Reshaping a minibinder for TrbN

The target is TrbN, a conjugal transfer protein from Acidithiobacillus, and the starting design is a 69-residue minibinder with three helices. Every structure and binding effect described here comes from prediction rather than experiment.

Target sequence: MMPVSLPITPVHRLCVAAAAARYHEPVWLLYGILATEGTRPGQIVRDGNGSYDMGPMGINSIWLPALSLLGITRAEVLDDGCQNVAIGAWILARKLQGHQLPQSAFTHPRAFWRHVGDYNSATPHWNHQYRQRVDLAAQRQYFVALGGH

Starting design: MKINEKKLKKEFKELEKILEDNPNASKSDIFFIKGGIKRMAKKAKKGDKDAKEILKYLIKIKKKLLKRI

Here is the predicted structure of the unmutated complex.
């Protein structure tokens, strides 16, 4: 299910749709994460422990060695919004552990949302905060598209 | 046996650990690895010797992942 009026995002909506299709993920979930991260291509958010998050999907720098072996440079992660979303969708798929189908939020909601929280942290406190922010952000985008009542 | 080969072997062991840590993600990992294989094959055609070596390891990893699904 997609919003009637797509949100303004620094990533081309076709790239978001392609990433969602490639990893069998709900498009609304990717938009929820993008809105929750709230960052642009080229933007870095430091974590205070020497690592940092890159670009629209908040890709953590810990992934850079693995991505380099796959031919993906730091500059691509940071500056290429479409590549960033594709990488984030892959990382999300790893966290969802088979619960990426659109109906999973309704059939297995506890597992689905815990795994969404795992995108940010396995630590229960941060996981719980993150999943709530993503859920709210996704709902707000659909309410805006449906007329904002 | 260059310094780069030893470093590459270590980095690939780390990648394999990441991929083996979550067997439920094998299908998604295969899609992602295929993209890496394509990028490294393109670089190898242009004569990038590191890409040729990396490609060998990525193909091995893809085969391992395929056996798990």

The binder's first helix lays E11, F12 and L15 against target L69, with I18 reaching target W63. The loop that follows meets target R94 and Q97. On the second helix, D29 engages target W90 and R94, while F32 nestles among target L67, L70, I72, I87 and W90. The third helix brings L58 to target L70. Each trial makes one or two replacements in the best design so far, called the reference, and is compared with it.

The first trial is I33V, on the second helix, where the isoleucine rests against target L70. The predicted verdict is worse binding. Valine still reaches L70, but it is one carbon smaller and probably fills this hydrophobic contact less well.

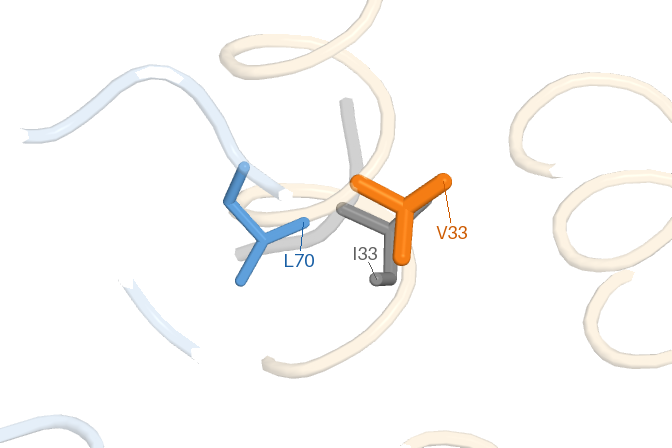
I33V beside target L70, with the old side chain in gray, the new one in orange and target residues in blue. Only one of the repeated predictions is pictured each time, with dashes for its possible hydrogen bonds; the text follows the consensus of the predictions, so the two can differ.

Next comes L58W, replacing the third-helix leucine that also leans on target L70. Introduced into this binder, it is predicted to impair binding. The binder adopts a different pose, with the tryptophan hydrogen bonding to target Q139 and lying against Y142. The large ring may not fit where leucine did.

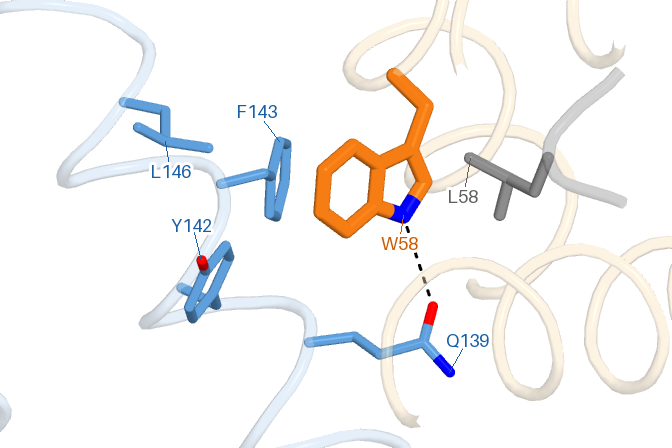
L58W with target Q139, Y142, F143 and L146, the two designs superimposed.

D29W and R39Q are tried together. Binder D29 hydrogen bonds to target W90 and forms a salt bridge with R94, while binder R39 lies along target G71 and I72. This variant is predicted to be a far weaker binder than the reference, and it has no reliable placement on the target. Losing the salt bridge is a plausible cause, but either replacement could be responsible.

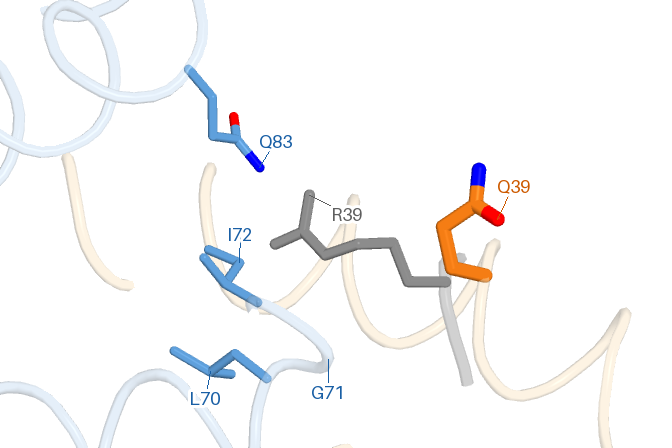
R39Q near target L70, G71, I72 and Q83, the two designs superimposed.

The next pair is E11M and K43L. Binder E11 touches target L69, and K43, on the second helix, only grazes target G71. Together they make for a worse binder in the prediction. The pose changes, leaving the methionine without a consistent partner and the leucine against target L136. Trading two charges for greasy side chains may favor a competing arrangement.

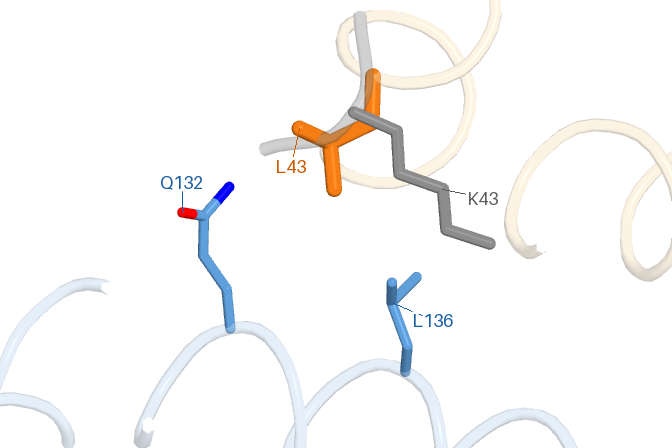
K43L with target Q132 and L136, the two designs superimposed.

F12V and L19K both alter the first helix, where F12 sits against target L69 and L19 brushes target W90 and R94. The computed consequence is greatly weakened binding, with no dependable pose. Valine removes hydrophobic bulk and lysine brings a positive charge near an arginine, so either could hurt.

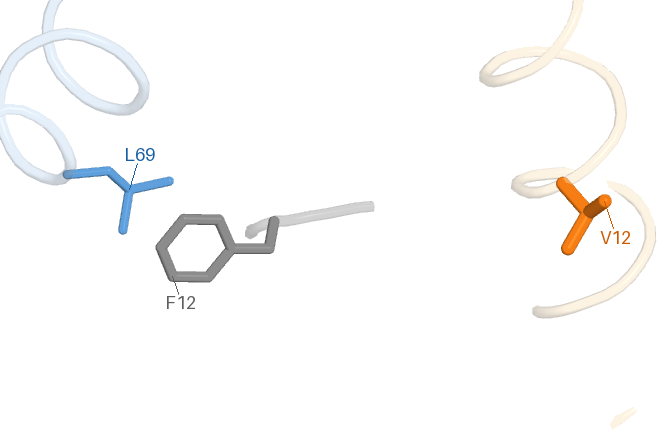
F12V beside target L69, the two designs superimposed.

K27E reverses the charge of a second-helix residue that has no lasting contact with the target. The verdict is improved predicted binding, and K27E enters the reference. Glutamate has no regular target partner either, so contacts do not explain the gain. Easing the positive charge of this lysine-rich binder is one possibility.

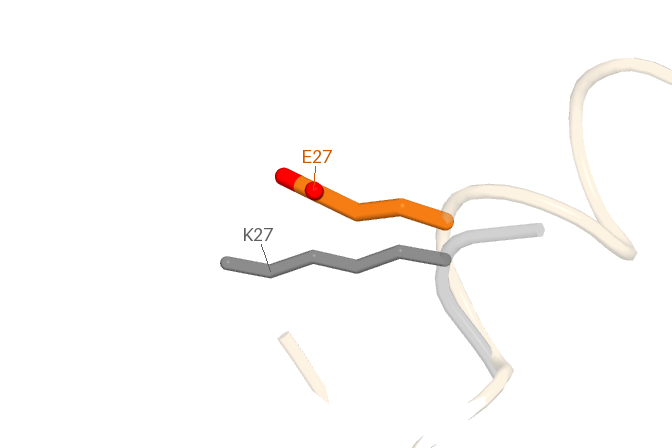
K27E, with no target residue close enough to be drawn.

E11S and I18Q follow. Binder E11 meets target L69, while I18 touches target W63 and makes a backbone hydrogen bond with R94. Introducing the pair has essentially no effect on modelled binding, and the reference stays. Both new residues keep those contacts, and binder L19 gains a backbone hydrogen bond with target R94. These positions seem able to accept polar side chains.

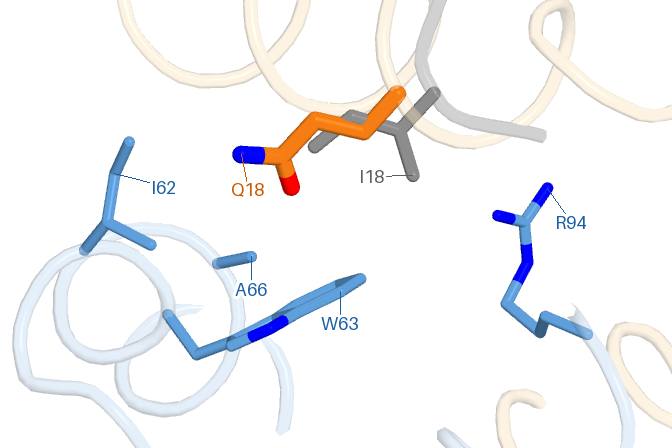
I18Q among target I62, W63, A66 and R94.

L58M returns to the binder leucine that rests on target L70. The variant is expected to bind far more weakly than the reference, and its position on the target becomes uncertain. Methionine is hydrophobic too, but unbranched and more flexible. Taken with the tryptophan result, this suggests that leucine's particular shape matters here.

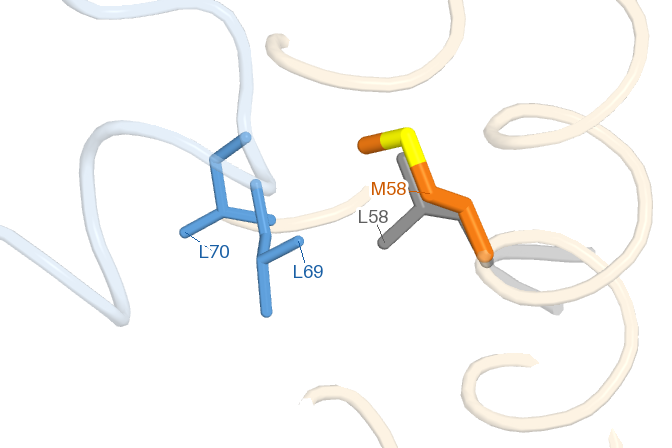
L58M near target L69 and L70.

L15F puts an aromatic ring on the first helix, where the leucine contacts target L69. Against this target it makes for a better predicted binder, and it joins K27E in the reference. The phenylalanine keeps L69 and also reaches target A66 and L70. Its broad face probably covers more of this hydrophobic stretch of helix.

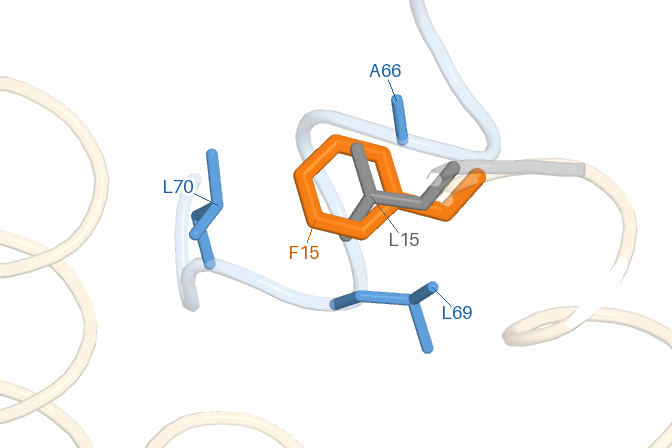
L15F with target A66, L69 and L70.

D29H and L58A replace the binder's link to target W90 and R94 along with its third-helix contact to target L70. The predicted consequence is much weaker binding, without a trustworthy pose. Histidine lacks the negative charge for the salt bridge, and alanine is probably too short to stand in for leucine. The trial cannot divide the blame.

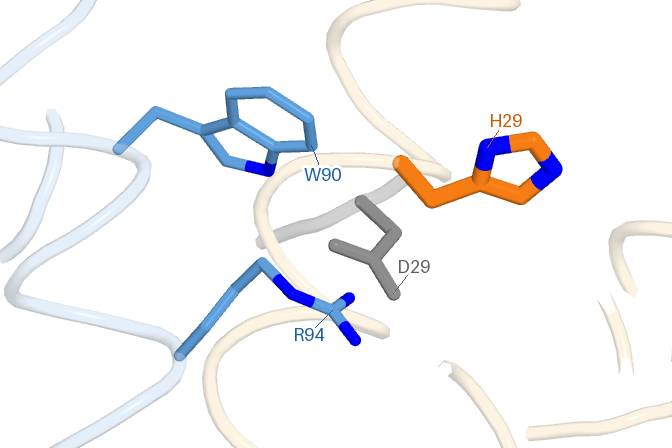
D29H near target W90 and R94, the two designs superimposed.

I18W is paired with K43S. Binder I18 adjoins target W63 and R94, and K43 makes only glancing contact with target G71. The computed verdict is far worse binding, and no convincing complex emerges. Since glutamine was tolerated at position 18, tryptophan may simply be too bulky, although the loss of K43 could also matter.

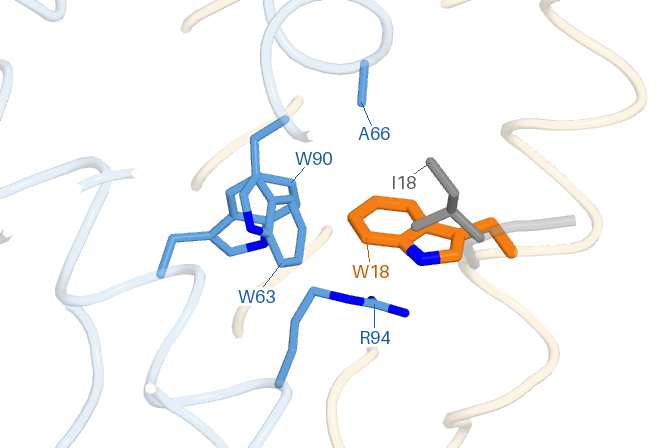
I18W among target W63, A66, W90 and R94.

F12M and D29N change the binder phenylalanine beside target L69 and the aspartate that holds target W90 and R94. Introduced together, they are predicted to impair binding. Methionine keeps L69, and asparagine keeps the W90 hydrogen bond but loses the salt bridge. Binder D21 pairs with R94 instead, binder M40 gains target L69 and L70, and binder F32 loses target I72. The missing charge at position 29 is a likely cost, though it is not tested alone.

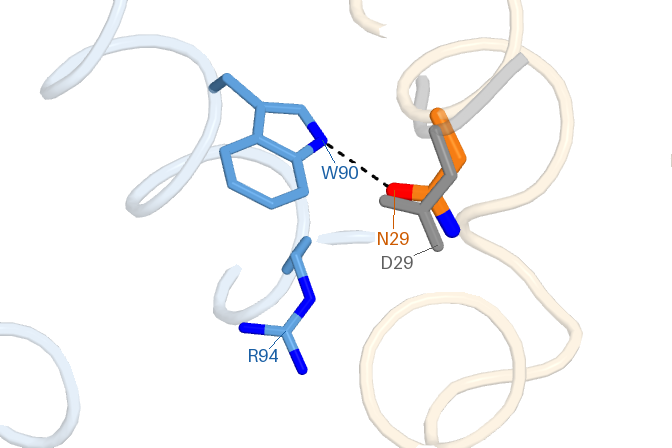
D29N with target W90 and R94.

F12M appears again, now with F31A. Binder F12 touches target L69, and F31, on the second helix, lies against target R22 and Y23. This variant is a stronger predicted binder, and both replacements pass into the reference. Methionine retains L69, alanine makes a backbone hydrogen bond with R22, and binder E11 gains target P65. Smaller or more flexible side chains may let the helices settle better. Neither replacement can take sole credit, but the result makes D29N the likelier culprit in the previous trial.

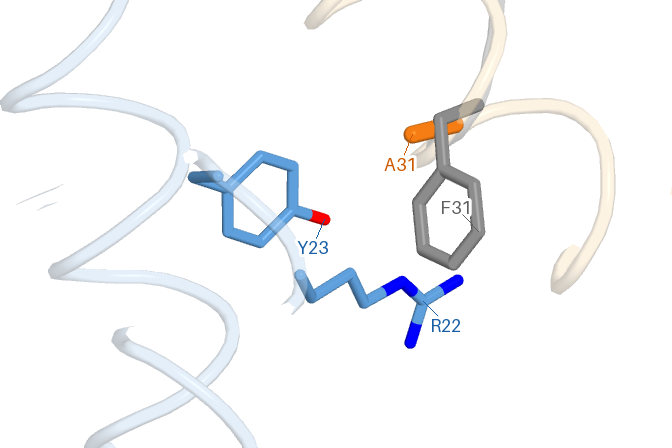
F31A beside target R22 and Y23.

N22W and A25N alter the binder's first loop. N22 hydrogen bonds to the backbone of target R94, and A25 tucks against the same residue. The pair makes for a worse binder in the model. Tryptophan lies against target R94 and Q97 but loses the hydrogen bond, the new asparagine only skims target G98, and binder N24 loses target Q97. Larger side chains seem to disturb a closely fitted loop.

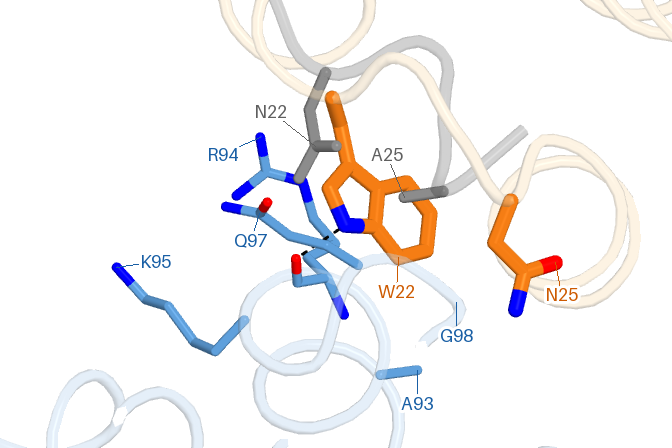
N22W and A25N with target A93, R94, K95, Q97 and G98.

G35D adds an acidic side chain to the second helix, where the glycine is just within reach of target R22. The predicted consequence is roughly preserved binding, so the reference is unchanged. Aspartate forms a salt bridge with R22, and binder R39 gains a hydrogen bond to the backbone of target L70. The cost of pulling charged groups away from water may cancel the benefit.

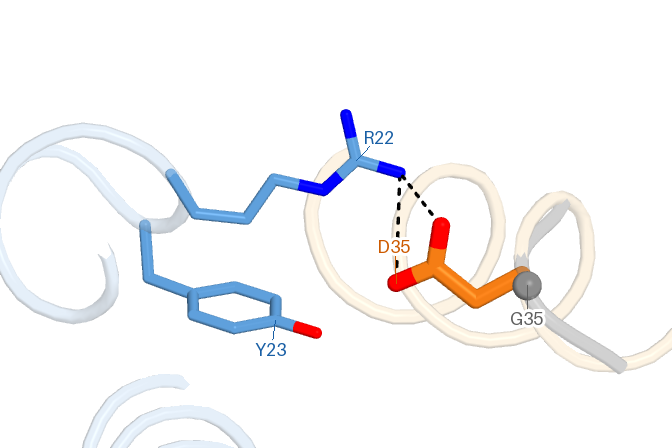
G35D with target R22 and Y23.

G36L replaces the neighboring binder glycine, which lightly touches target L70. The verdict is much worse predicted binding, with no well-defined pose. Glycine probably lets the second helix approach L70 closely, leaving no room for a leucine, however well its chemistry suits the surface.

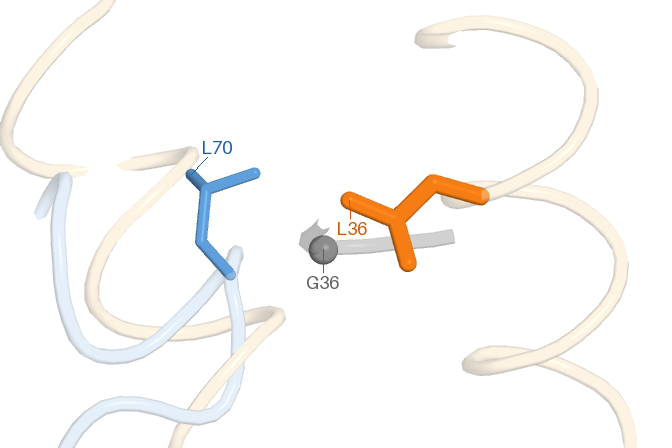
G36L beside target L70, the two designs superimposed.

E11L replaces the binder glutamate that now contacts target P65 and L69. Introducing it leaves computed binding about the same, and it is not carried forward. Leucine keeps P65 but loses L69, which binder Y57 picks up. Binder N24 and F32 lose target Q97 and I87, respectively. None of the variants at position 11 brings a gain, suggesting it contributes little.

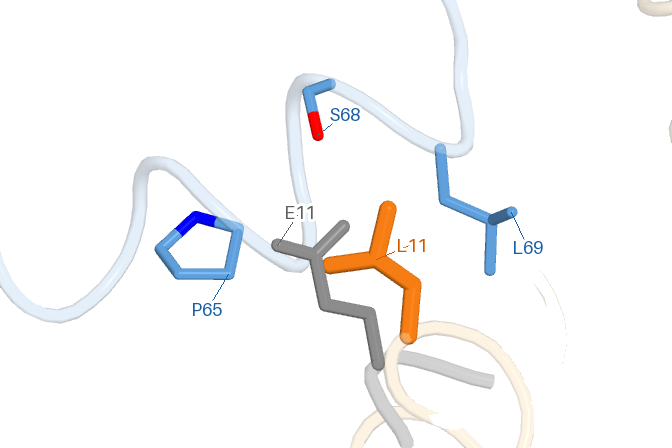
E11L near target P65, S68 and L69.

R39Y replaces a binder arginine that, in the current reference, lies along target G71 and I72, hydrogen bonds to the G71 backbone and forms a salt bridge with target E76. The variant is predicted to be a far weaker binder, and it cannot be placed with confidence. Tyrosine lacks arginine's charge and flexible reach, which probably suit this site. The earlier loss with the pair containing R39Q is consistent with that reading.

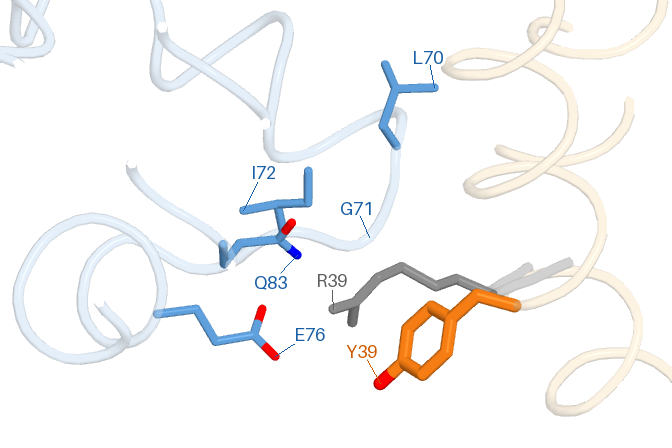
R39Y among target L70, G71, I72, E76 and Q83, the two designs superimposed.

The best design overall carries F12M, L15F, K27E and F31A. It is predicted to bind far better than the starting design, with a confidently modelled interface.

Final design: MKINEKKLKKEMKEFEKILEDNPNASESDIAFIKGGIKRMAKKAKKGDKDAKEILKYLIKIKKKLLKRI

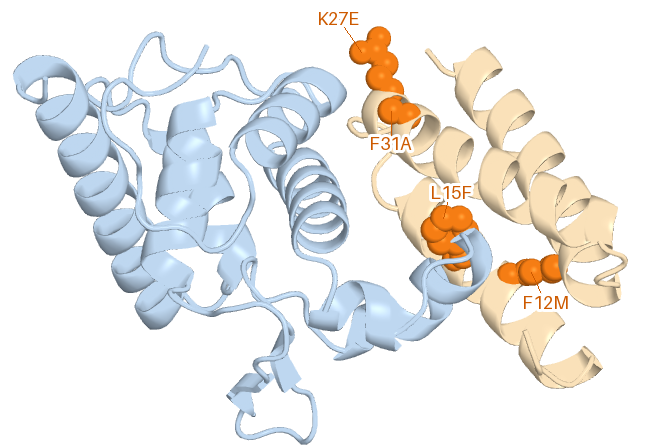
The final complex, with the target in pale blue, the binder in pale orange and the side chains that differ from the start as orange spheres.

The predictions favor a binder that closely covers the hydrophobic patch around target L69 and L70. That means an aromatic ring at binder position 15, isoleucine over valine at 33, leucine at 58 and glycine at 36, with M12, M40 and I54 also meeting target L69. Binder F32 reaches into the adjoining hydrophobic cluster, although no trial replaces it.

Around that patch, the predictions favor aspartate at binder position 29 for target W90 and R94, arginine at 39 for target G71 and E76, and a compact loop with N22 and A25. Glutamate is preferred to lysine at 27, and alanine at 31 does well alongside M12. Positions 11 and 35 have some latitude, as does 18 for a side chain of modest size. The changes to avoid are removing the charges at 29 and 39, reshaping L58, and adding bulk where the binder already lies close to the target.